How does a helix get a grip on a surface where nonpolar side chains lie among polar and charged ones? It has to cover the hydrocarbon without stranding groups that would otherwise bond to water. That is the problem posed by this site on the small ribosomal subunit protein uS7 domain-containing protein of Cryptococcus gattii CA1280. The structures described here, and every effect on binding, come from a model's predictions and not from measurement.

The target sequence, which may be one domain of the protein: METHPAATTAPPPPPPDPTLDLLTNCLMKHGKKSDAQKMVHNILSLLQESTHLPPQPLLRQSILLASPSIKILSMRKSAKTILTPRALNERQRTRQGIAWILKAAEKGRKGGVPRDQRIAKEVLAVLEGQSEVFKWLEDVHKVGYLNRSNMNVR

The starting design, an 87-residue minibinder: SEEARDAEEGVVLWTMMKLTQVMIRKASPSQKRELLEIARELVREGREYVREMKKKAGRSETYRNLYESVRRPLRELERMKRELEAQ

Here is the predicted structure of the unmutated complex.
Amino acid sequence: METHPAATTAPPPPPPDPTLDLLTNCLMKHGKKSDAQKMVHNILSLLQESTHLPPQPLLRQSILLASPSIKILSMRKSAKTILTPRALNERQRTRQGIAWILKAAEKGRKGGVPRDQRIAKEVLAVLEGQSEVFKWLEDVHKVGYLNRSNMNVR
Amino acid sequence: SEEARDAEEGVVLWTMMKLTQVMIRKASPSQKRELLEIARELVREGREYVREMKKKAGRSETYRNLYESVRRPLRELERMKRELEAQ
Repeated sequence: METHPAATTAPPPPPPDPTLDLLTNCLMKHGKKSDAQKMVHNILSLLQESTHLPPQPLLRQSILLASPSIKILSMRKSAKTILTPRALNERQRTRQGIAWILKAAEKGRKGGVPRDQRIAKEVLAVLEGQSEVFKWLEDVHKVGYLNRSNMNVR
Repeated sequence: SEEARDAEEGVVLWTMMKLTQVMIRKASPSQKRELLEIARELVREGREYVREMKKKAGRSETYRNLYESVRRPLRELERMKRELEAQ
């Protein structure tokens, strides 16, 4: 009676993760937290199946990349800038990154694609440099660059 | 935990390699020297990471997956780095 097939029948509870909590809150509609939590779990499962990488860090990295940051100004030309995007991970920026991923994921809504699948696809697109979110980030960075003159990583 | 820290590092490296590949494919000739420097650093860091994950691959499915999943973009970035060096 002692053997529990934990890997197949009962997914372990996710560790406390402020980013997952924030995503859950952003996905919640009409106060239905359990539906949003199920959607987050499905997104994580899809990420793991697609990459064979741990999905929580993948999701956090994707949201970080989608988050606007003044220090990424000027083309992200430096390896330091690209290699350290998470150094500027703040709550307001995380919320904006989530909002932009969710906005970009709406493009498949008319095709009847379930929301969790659309979000997982967009998370991966961000990680692979192919999301419309980068266009929005570039627009924000151009405005910041023009107002800050000569912003340079070094 | 050690495994969680290694997973985080692996995801960061995987992502940086993927993004650098995109940047190289879109680069103008004037951007290629700087991108080559970025690629060299990432290849060096990636090789070290993949070597360590290979040693740990027997410990868990997570370590095996980190090894397998990160070495793929590393191989592609190594190829792209050599192409840039030949230009």

The binder begins with two helices at the interface. On helix 1, W14 lies against the target's T51, L53, L58 and L127, while A7, V11, T15 and L19 add packing and E8 forms a salt bridge with the target's R60. On helix 3, N65, L66 and S69 meet the target from T51 to P54. All mutations are in the binder, and each variant is built on and compared with the reference, the best design so far.

## Position 22, valine to alanine

V22A, on helix 1, is favored by the calculation. The valine only grazes the target's E128 and G129, and the alanine keeps a faint contact with E128. Removing two methyl groups may let the helix settle more comfortably, although the contacts do not show why it helps. This variant becomes the reference.

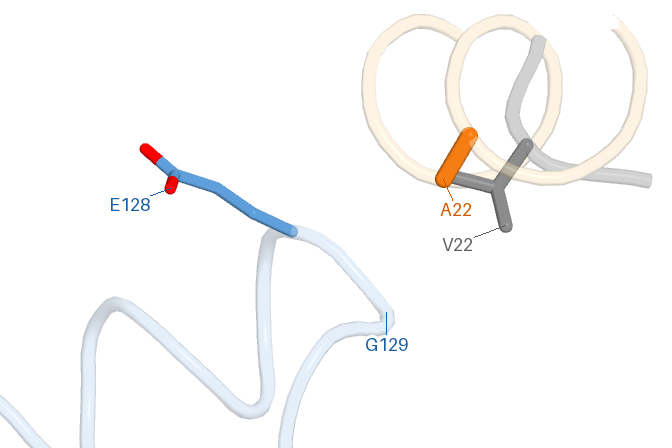
V22A beside the target's E128 and G129, with the old side chain in gray, the new one in orange and target residues in blue. Only one of the repeated predictions is pictured each time, with dashes for its possible hydrogen bonds; the discussion ignores those that don't recur across predictions.

## Position 69, serine to methionine

S69M, on helix 3, is strongly disfavored by the calculation. The serine donates a hydrogen bond to the backbone of the target's T51 and rests against L53. With methionine, the model finds no reliable placement for the binder. The longer side chain cannot make that bond and probably lacks room as well.

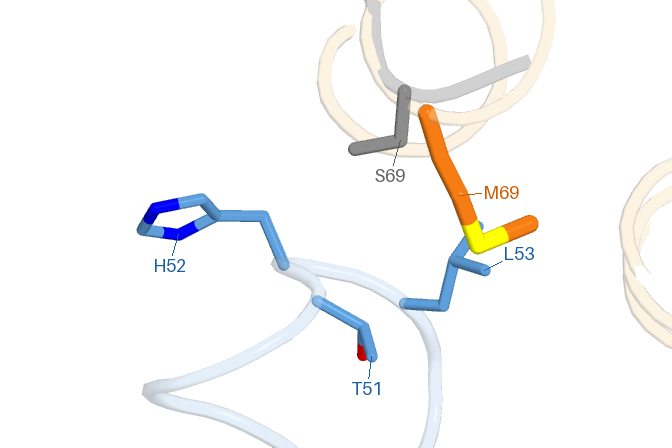
S69M, with the variant superimposed on the earlier pose, near the target's T51, H52 and L53.

## Position 70, valine to tyrosine

The calculation strongly disfavors V70Y, one residue farther along helix 3. The valine only brushes the target's L53, yet replacing it leaves the binding mode uncertain. A bulky ring might crowd the target or disturb the binder's own helices. A light contact is no guarantee of spare room.

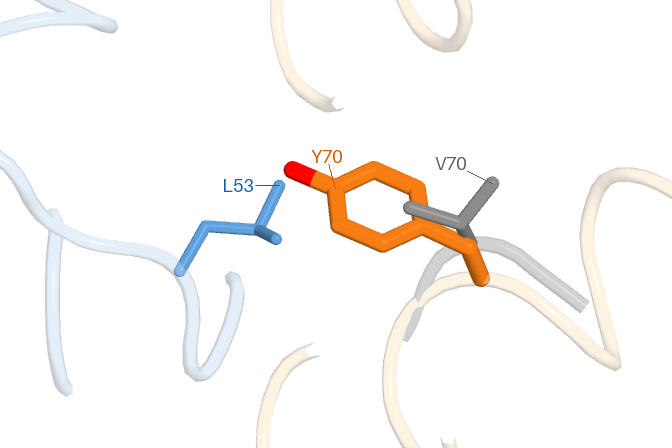
V70Y, with the variant overlaid on the earlier pose, next to the target's L53.

## Position 15, threonine to tyrosine

T15Y is strongly disfavored by the calculation. On helix 1, the compact threonine fits against the target's Q61 and L127, whereas the tyrosine variant has no dependable predicted arrangement. The ring is plausibly too large for this part of the interface.

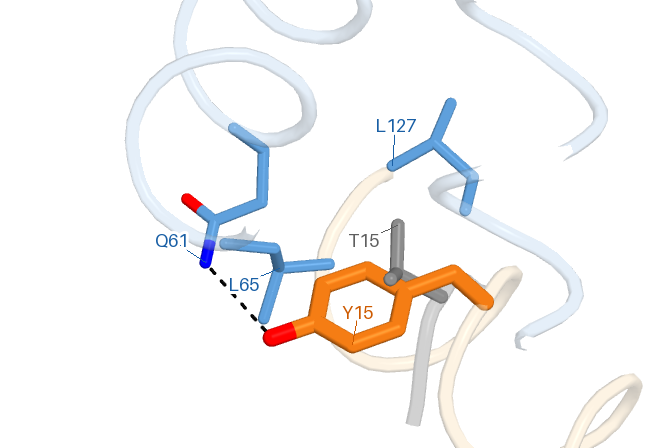
T15Y among the target's Q61, L65 and L127.

## Position 19, leucine to valine

The calculation disfavors L19V. From helix 1, the leucine reaches the target's L65 and E128, while the shorter valine makes only glancing contact with L65 and L127. The position seems to need enough length to span the gap to the target.

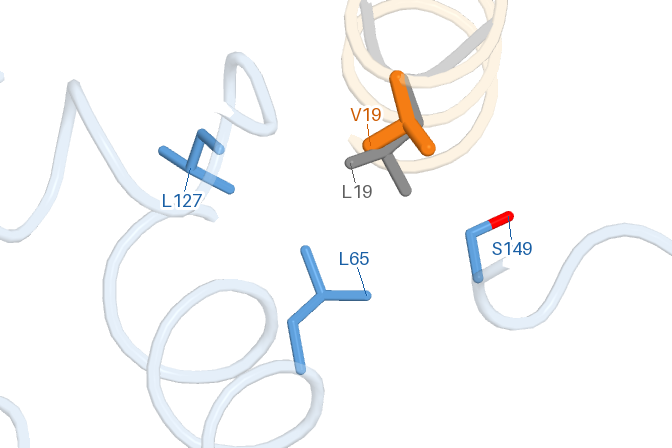
L19V, with the old binder superimposed on the new pose, near the target's L65, L127 and S149.

## Position 19, leucine to glutamine

L19Q is favored by the calculation. Glutamine keeps the packing against the target's L65, gives up that against E128, and adds hydrogen bonds to the backbone of V126 and L127. Elsewhere, the binder's T15 loses its contact with the target's Q61.

The target's V126 and L127 lie near the end of a helix, where backbone carbonyls often lack partners. An amide on a flexible stem can supply one, as leucine cannot, and this likely explains the gain. The reference now carries V22A+L19Q.

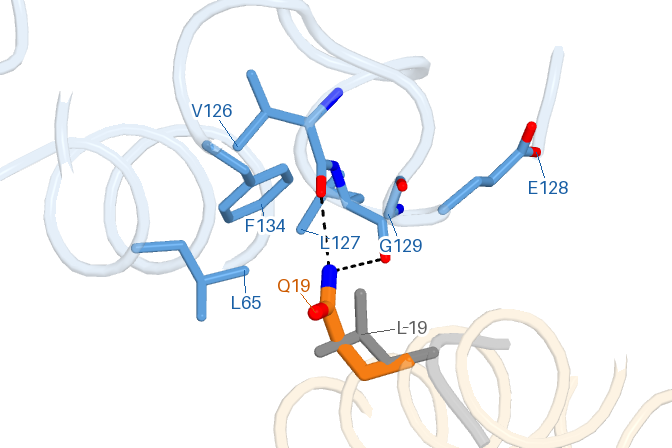
L19Q with the target's L65, F134 and the stretch from V126 to G129.

## Position 15, tyrosine alongside Q19

With Q19 in place, T15Y is disfavored by the calculation. The threonine packs only against the target's L127, whereas tyrosine covers Q61, L65 and L127 and hydrogen-bonds to Q61. The binder's A7 also gains contact with the target's P54, and its Q19 with E128 and G129.

However, Q19 loses its hydrogen bond to the target's V126 backbone. The ring may be displacing its neighbor, consistent with a size problem in both backgrounds. Extra contacts need not add up to stronger predicted binding.

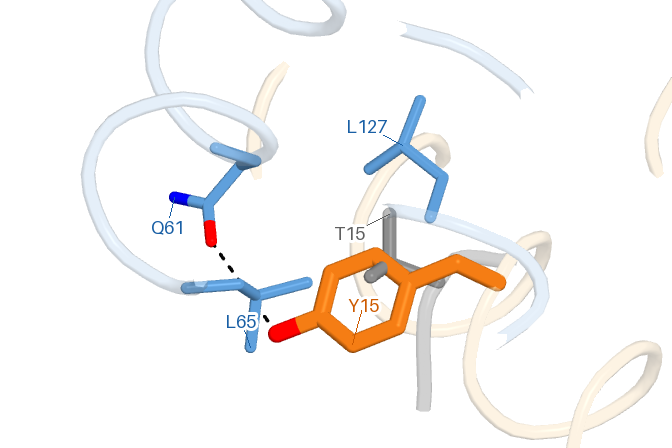
T15Y in the Q19 background, with the target's Q61, L65 and L127.

## Position 26, lysine to glutamate

K26E is neither favored nor disfavored by the calculation. The lysine, farther along helix 1, just skims the target's G129, and the glutamate has no consistent partner. Reversing the charge apparently matters little when the side chain is so loosely engaged. The reference keeps K26.

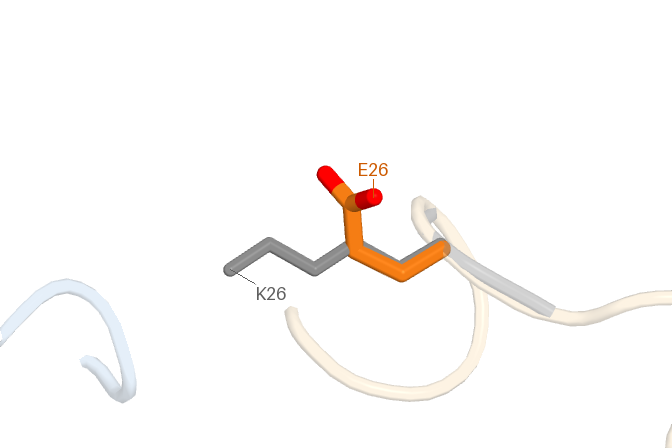
K26E, with the old binder overlaid on the new pose and no target residue near enough to draw.

## Position 15, threonine to valine

The calculation favors T15V. Valine retains the contact with the target's L127 and restores packing against Q61. It has nearly the shape of threonine, with a methyl in place of the hydroxyl. Since that hydroxyl makes no hydrogen bond to the target, the swap probably avoids the cost of stripping water from it, without adding tyrosine's bulk. The reference becomes V22A+L19Q+T15V.

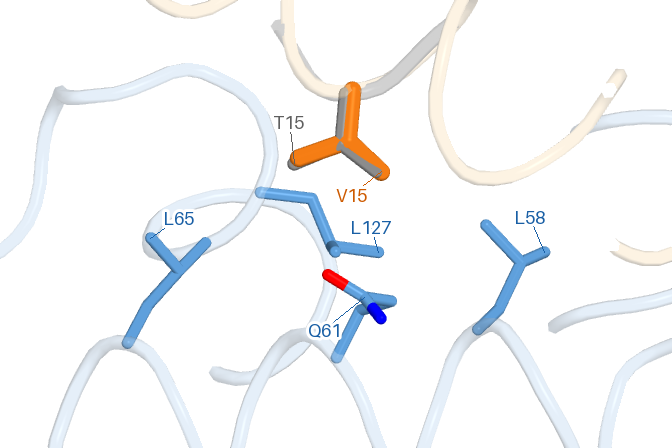
T15V amid the target's L58, Q61, L65 and L127.

## Position 8, glutamate to isoleucine

For E8I, the calculation shows little change. The salt bridge from helix 1 to the target's R60 disappears, leaving a faint contact between isoleucine and the target's P57. Ion pairs open to solvent often contribute little, because water competes for both charges, and that may be so here. E8 stays.

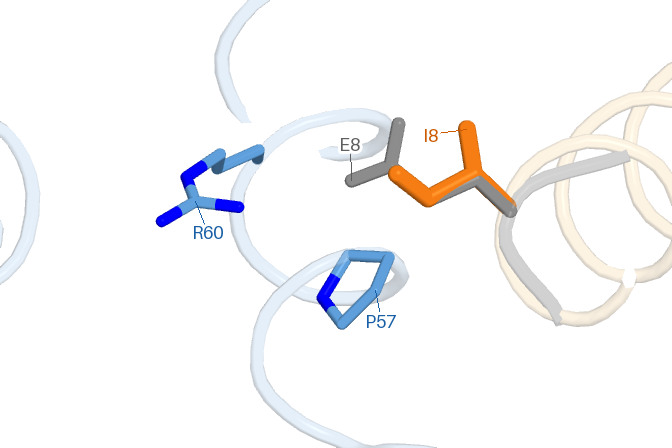
E8I near the target's P57 and R60.

## Position 19, glutamine to tyrosine

Q19Y is strongly disfavored by the calculation. Tyrosine lies against the target's G129 and F134, abandoning the packing on L65 and the hydrogen bonds to the V126 and L127 backbone. Its rigid ring presumably cannot put a donor where the amide does, so length and polarity alone appear insufficient.

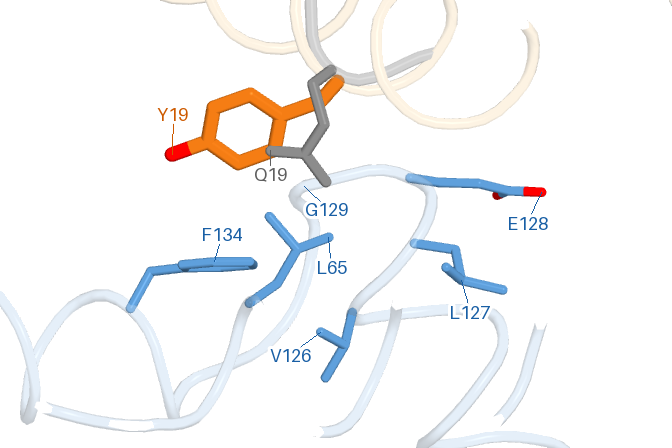
Q19Y with the target's L65, V126, L127, E128, G129 and F134.

## Position 11, valine to alanine

V11A is disfavored by the calculation. On helix 1, the valine sits against the target's P57 and L58. With alanine the binder shifts, so that residue 11 touches these and P54, and the binder's A7 also packs against P54. The helix may be moving to fill the space left by the missing methyl groups, at the expense of its overall fit.

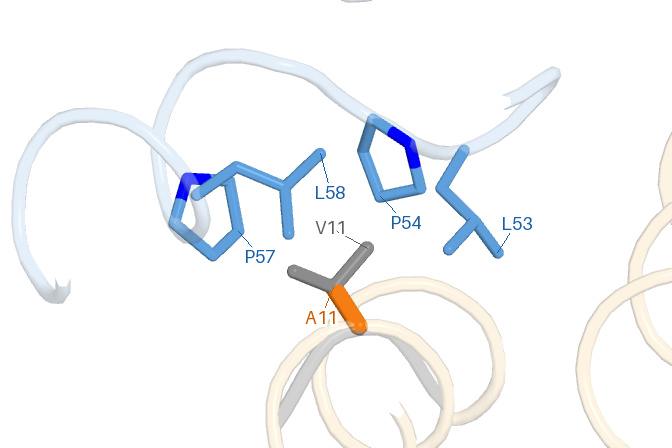
V11A, with the old binder superimposed on the new pose, beside the target's L53, P54, P57 and L58.

## Position 26, lysine to isoleucine

The calculation disfavors K26I. In the current reference, the lysine hydrogen-bonds to the backbone of the target's G129, while isoleucine makes no lasting contact. Losing that bond may be the cost. This would fit the neutral result for glutamate, which replaced a lysine not yet making the bond, although isoleucine could also be less suited to an exposed position.

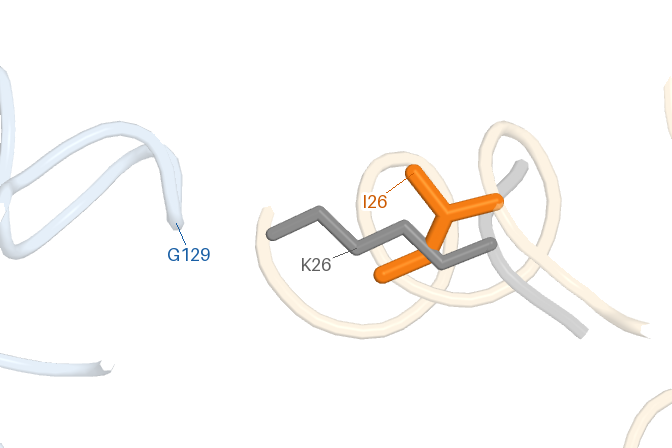
K26I next to the target's G129.

## Position 7, alanine to isoleucine

A7I is neutral in the calculation. Near the start of helix 1, alanine only grazes the target's P54, and isoleucine packs against it more fully. Covering a little more proline at the edge of the site seems to bring no net benefit, and the reference keeps A7.

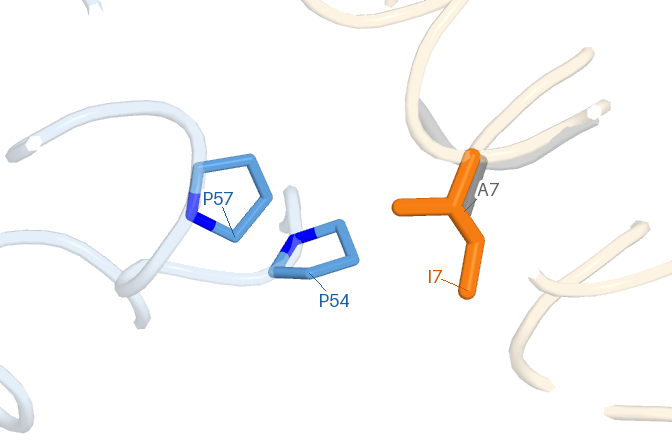
A7I beside the target's P54 and P57.

## Position 8, glutamate to tyrosine

The calculation is essentially indifferent to E8Y. The salt bridge with the target's R60 gives way to light contacts with P57 and Q61. Since both an aliphatic and an aromatic replacement are tolerated, the ion pair appears dispensable. Neither improves on E8, which is retained.

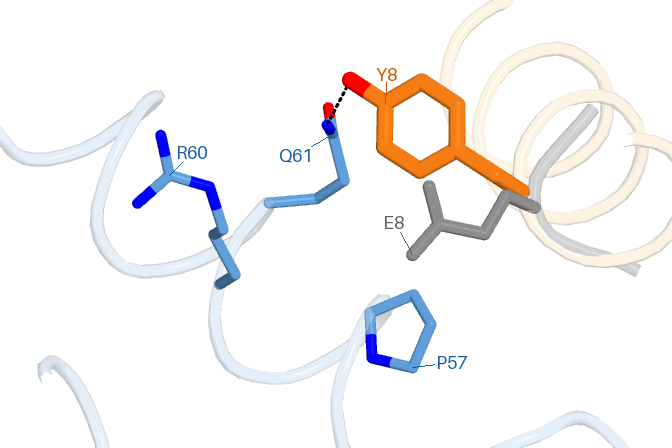
E8Y near the target's P57, R60 and Q61.

## Position 11, valine to isoleucine

V11I is disfavored by the calculation. Isoleucine keeps valine's contacts with the target's P57 and L58 and extends to L53 and P54. The added contacts do not explain the loss, but one more carbon may overfill the space. Together with the alanine result, this suggests a narrow size preference.

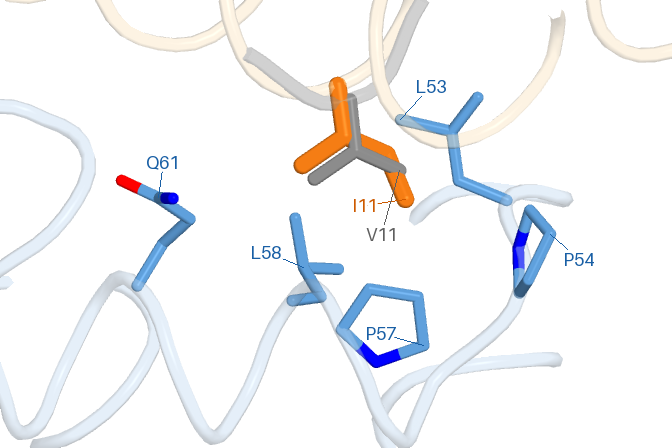
V11I among the target's L53, P54, P57, L58 and Q61.

## Position 66, leucine to methionine

L66M leaves the calculated binding about the same. From helix 3, the leucine now only brushes the target's L53 and P54. Methionine packs against both, and the binder's V11 also picks up P54. The flexible chain seems to be accommodated, perhaps paying in lost mobility for what it gains in contact. L66 stays.

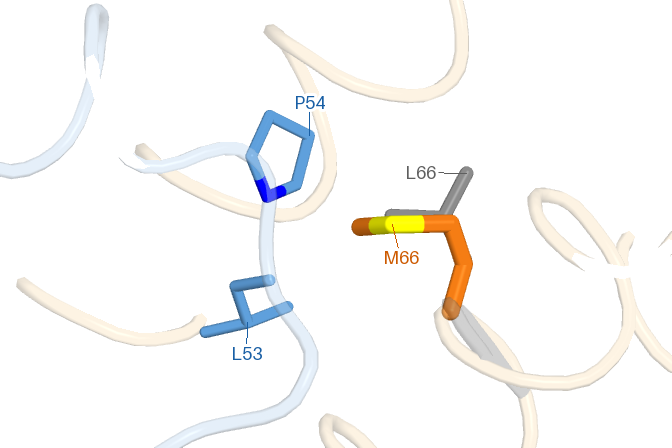
L66M beside the target's L53 and P54.

## Position 11, valine to tryptophan

The calculation strongly disfavors V11W. In place of valine's fit against the target's P57 and L58, the model offers no trustworthy complex. If isoleucine is already too large, an indole ring would probably keep the helix from seating at all.

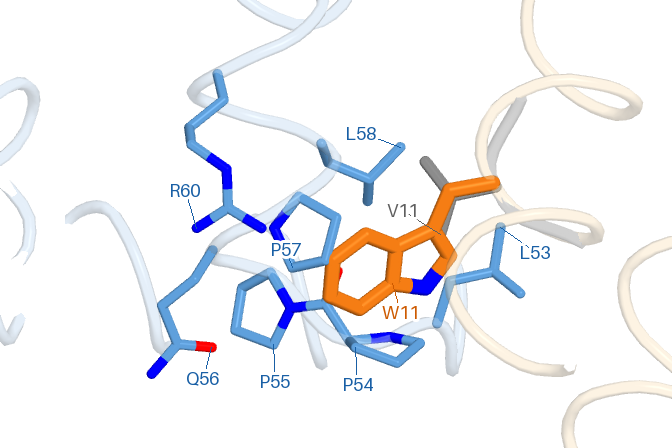
V11W, with the variant overlaid on the earlier pose, near the target's L53, P54, P57, L58 and R60.

## What the site asks of a binder

The best design carries T15V+L19Q+A22 in place of the starting residues at positions 15, 19 and 22, the last from V22A. It is strongly favored over the start by the calculation, and its interface is predicted with confidence.

Its sequence: SEEARDAEEGVVLWVMMKQTQAMIRKASPSQKRELLEIARELVREGREYVREMKKKAGRSETYRNLYESVRRPLRELERMKRELEAQ

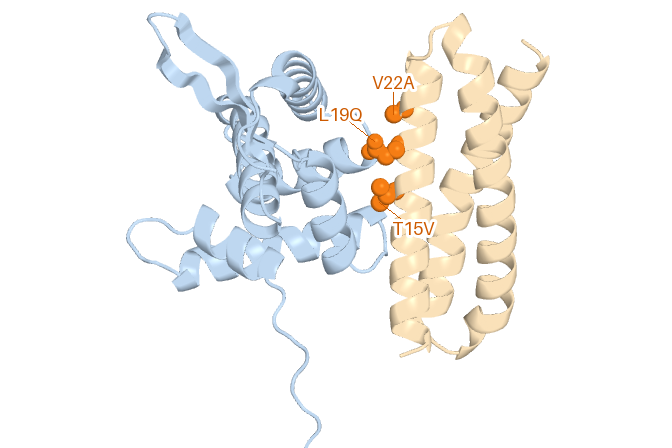
The whole final complex, with the target in pale blue, the binder in pale orange and the side chains that differ from the start as orange spheres.

The predictions favor a closely fitted nonpolar center on helix 1. The binder's V11 meets the target's P57 and L58, and its V15 meets Q61 and L127, with valine the best residue tried at each. Between them, W14 covers the target's T51, L53, L58 and L127, although its importance is untested by mutation.

Around that center, the predictions favor hydrogen bonds to the target's backbone: glutamine at binder position 19 for V126 and L127, serine at 69 for T51 and, less certainly, lysine at 26 for G129. Alanine is preferred to valine at 22, where it finally rests against the target's G129. The binder's K18 and N65, also untested, pack against the target's E128 and H52, respectively.

Binder positions 7, 8 and 66 tolerate the substitutions tried, with no predicted gain. The changes to avoid are large side chains at 11, 15, 19, 69 and 70, a step up or down in size at 11, a short side chain at 19, and isoleucine at 26.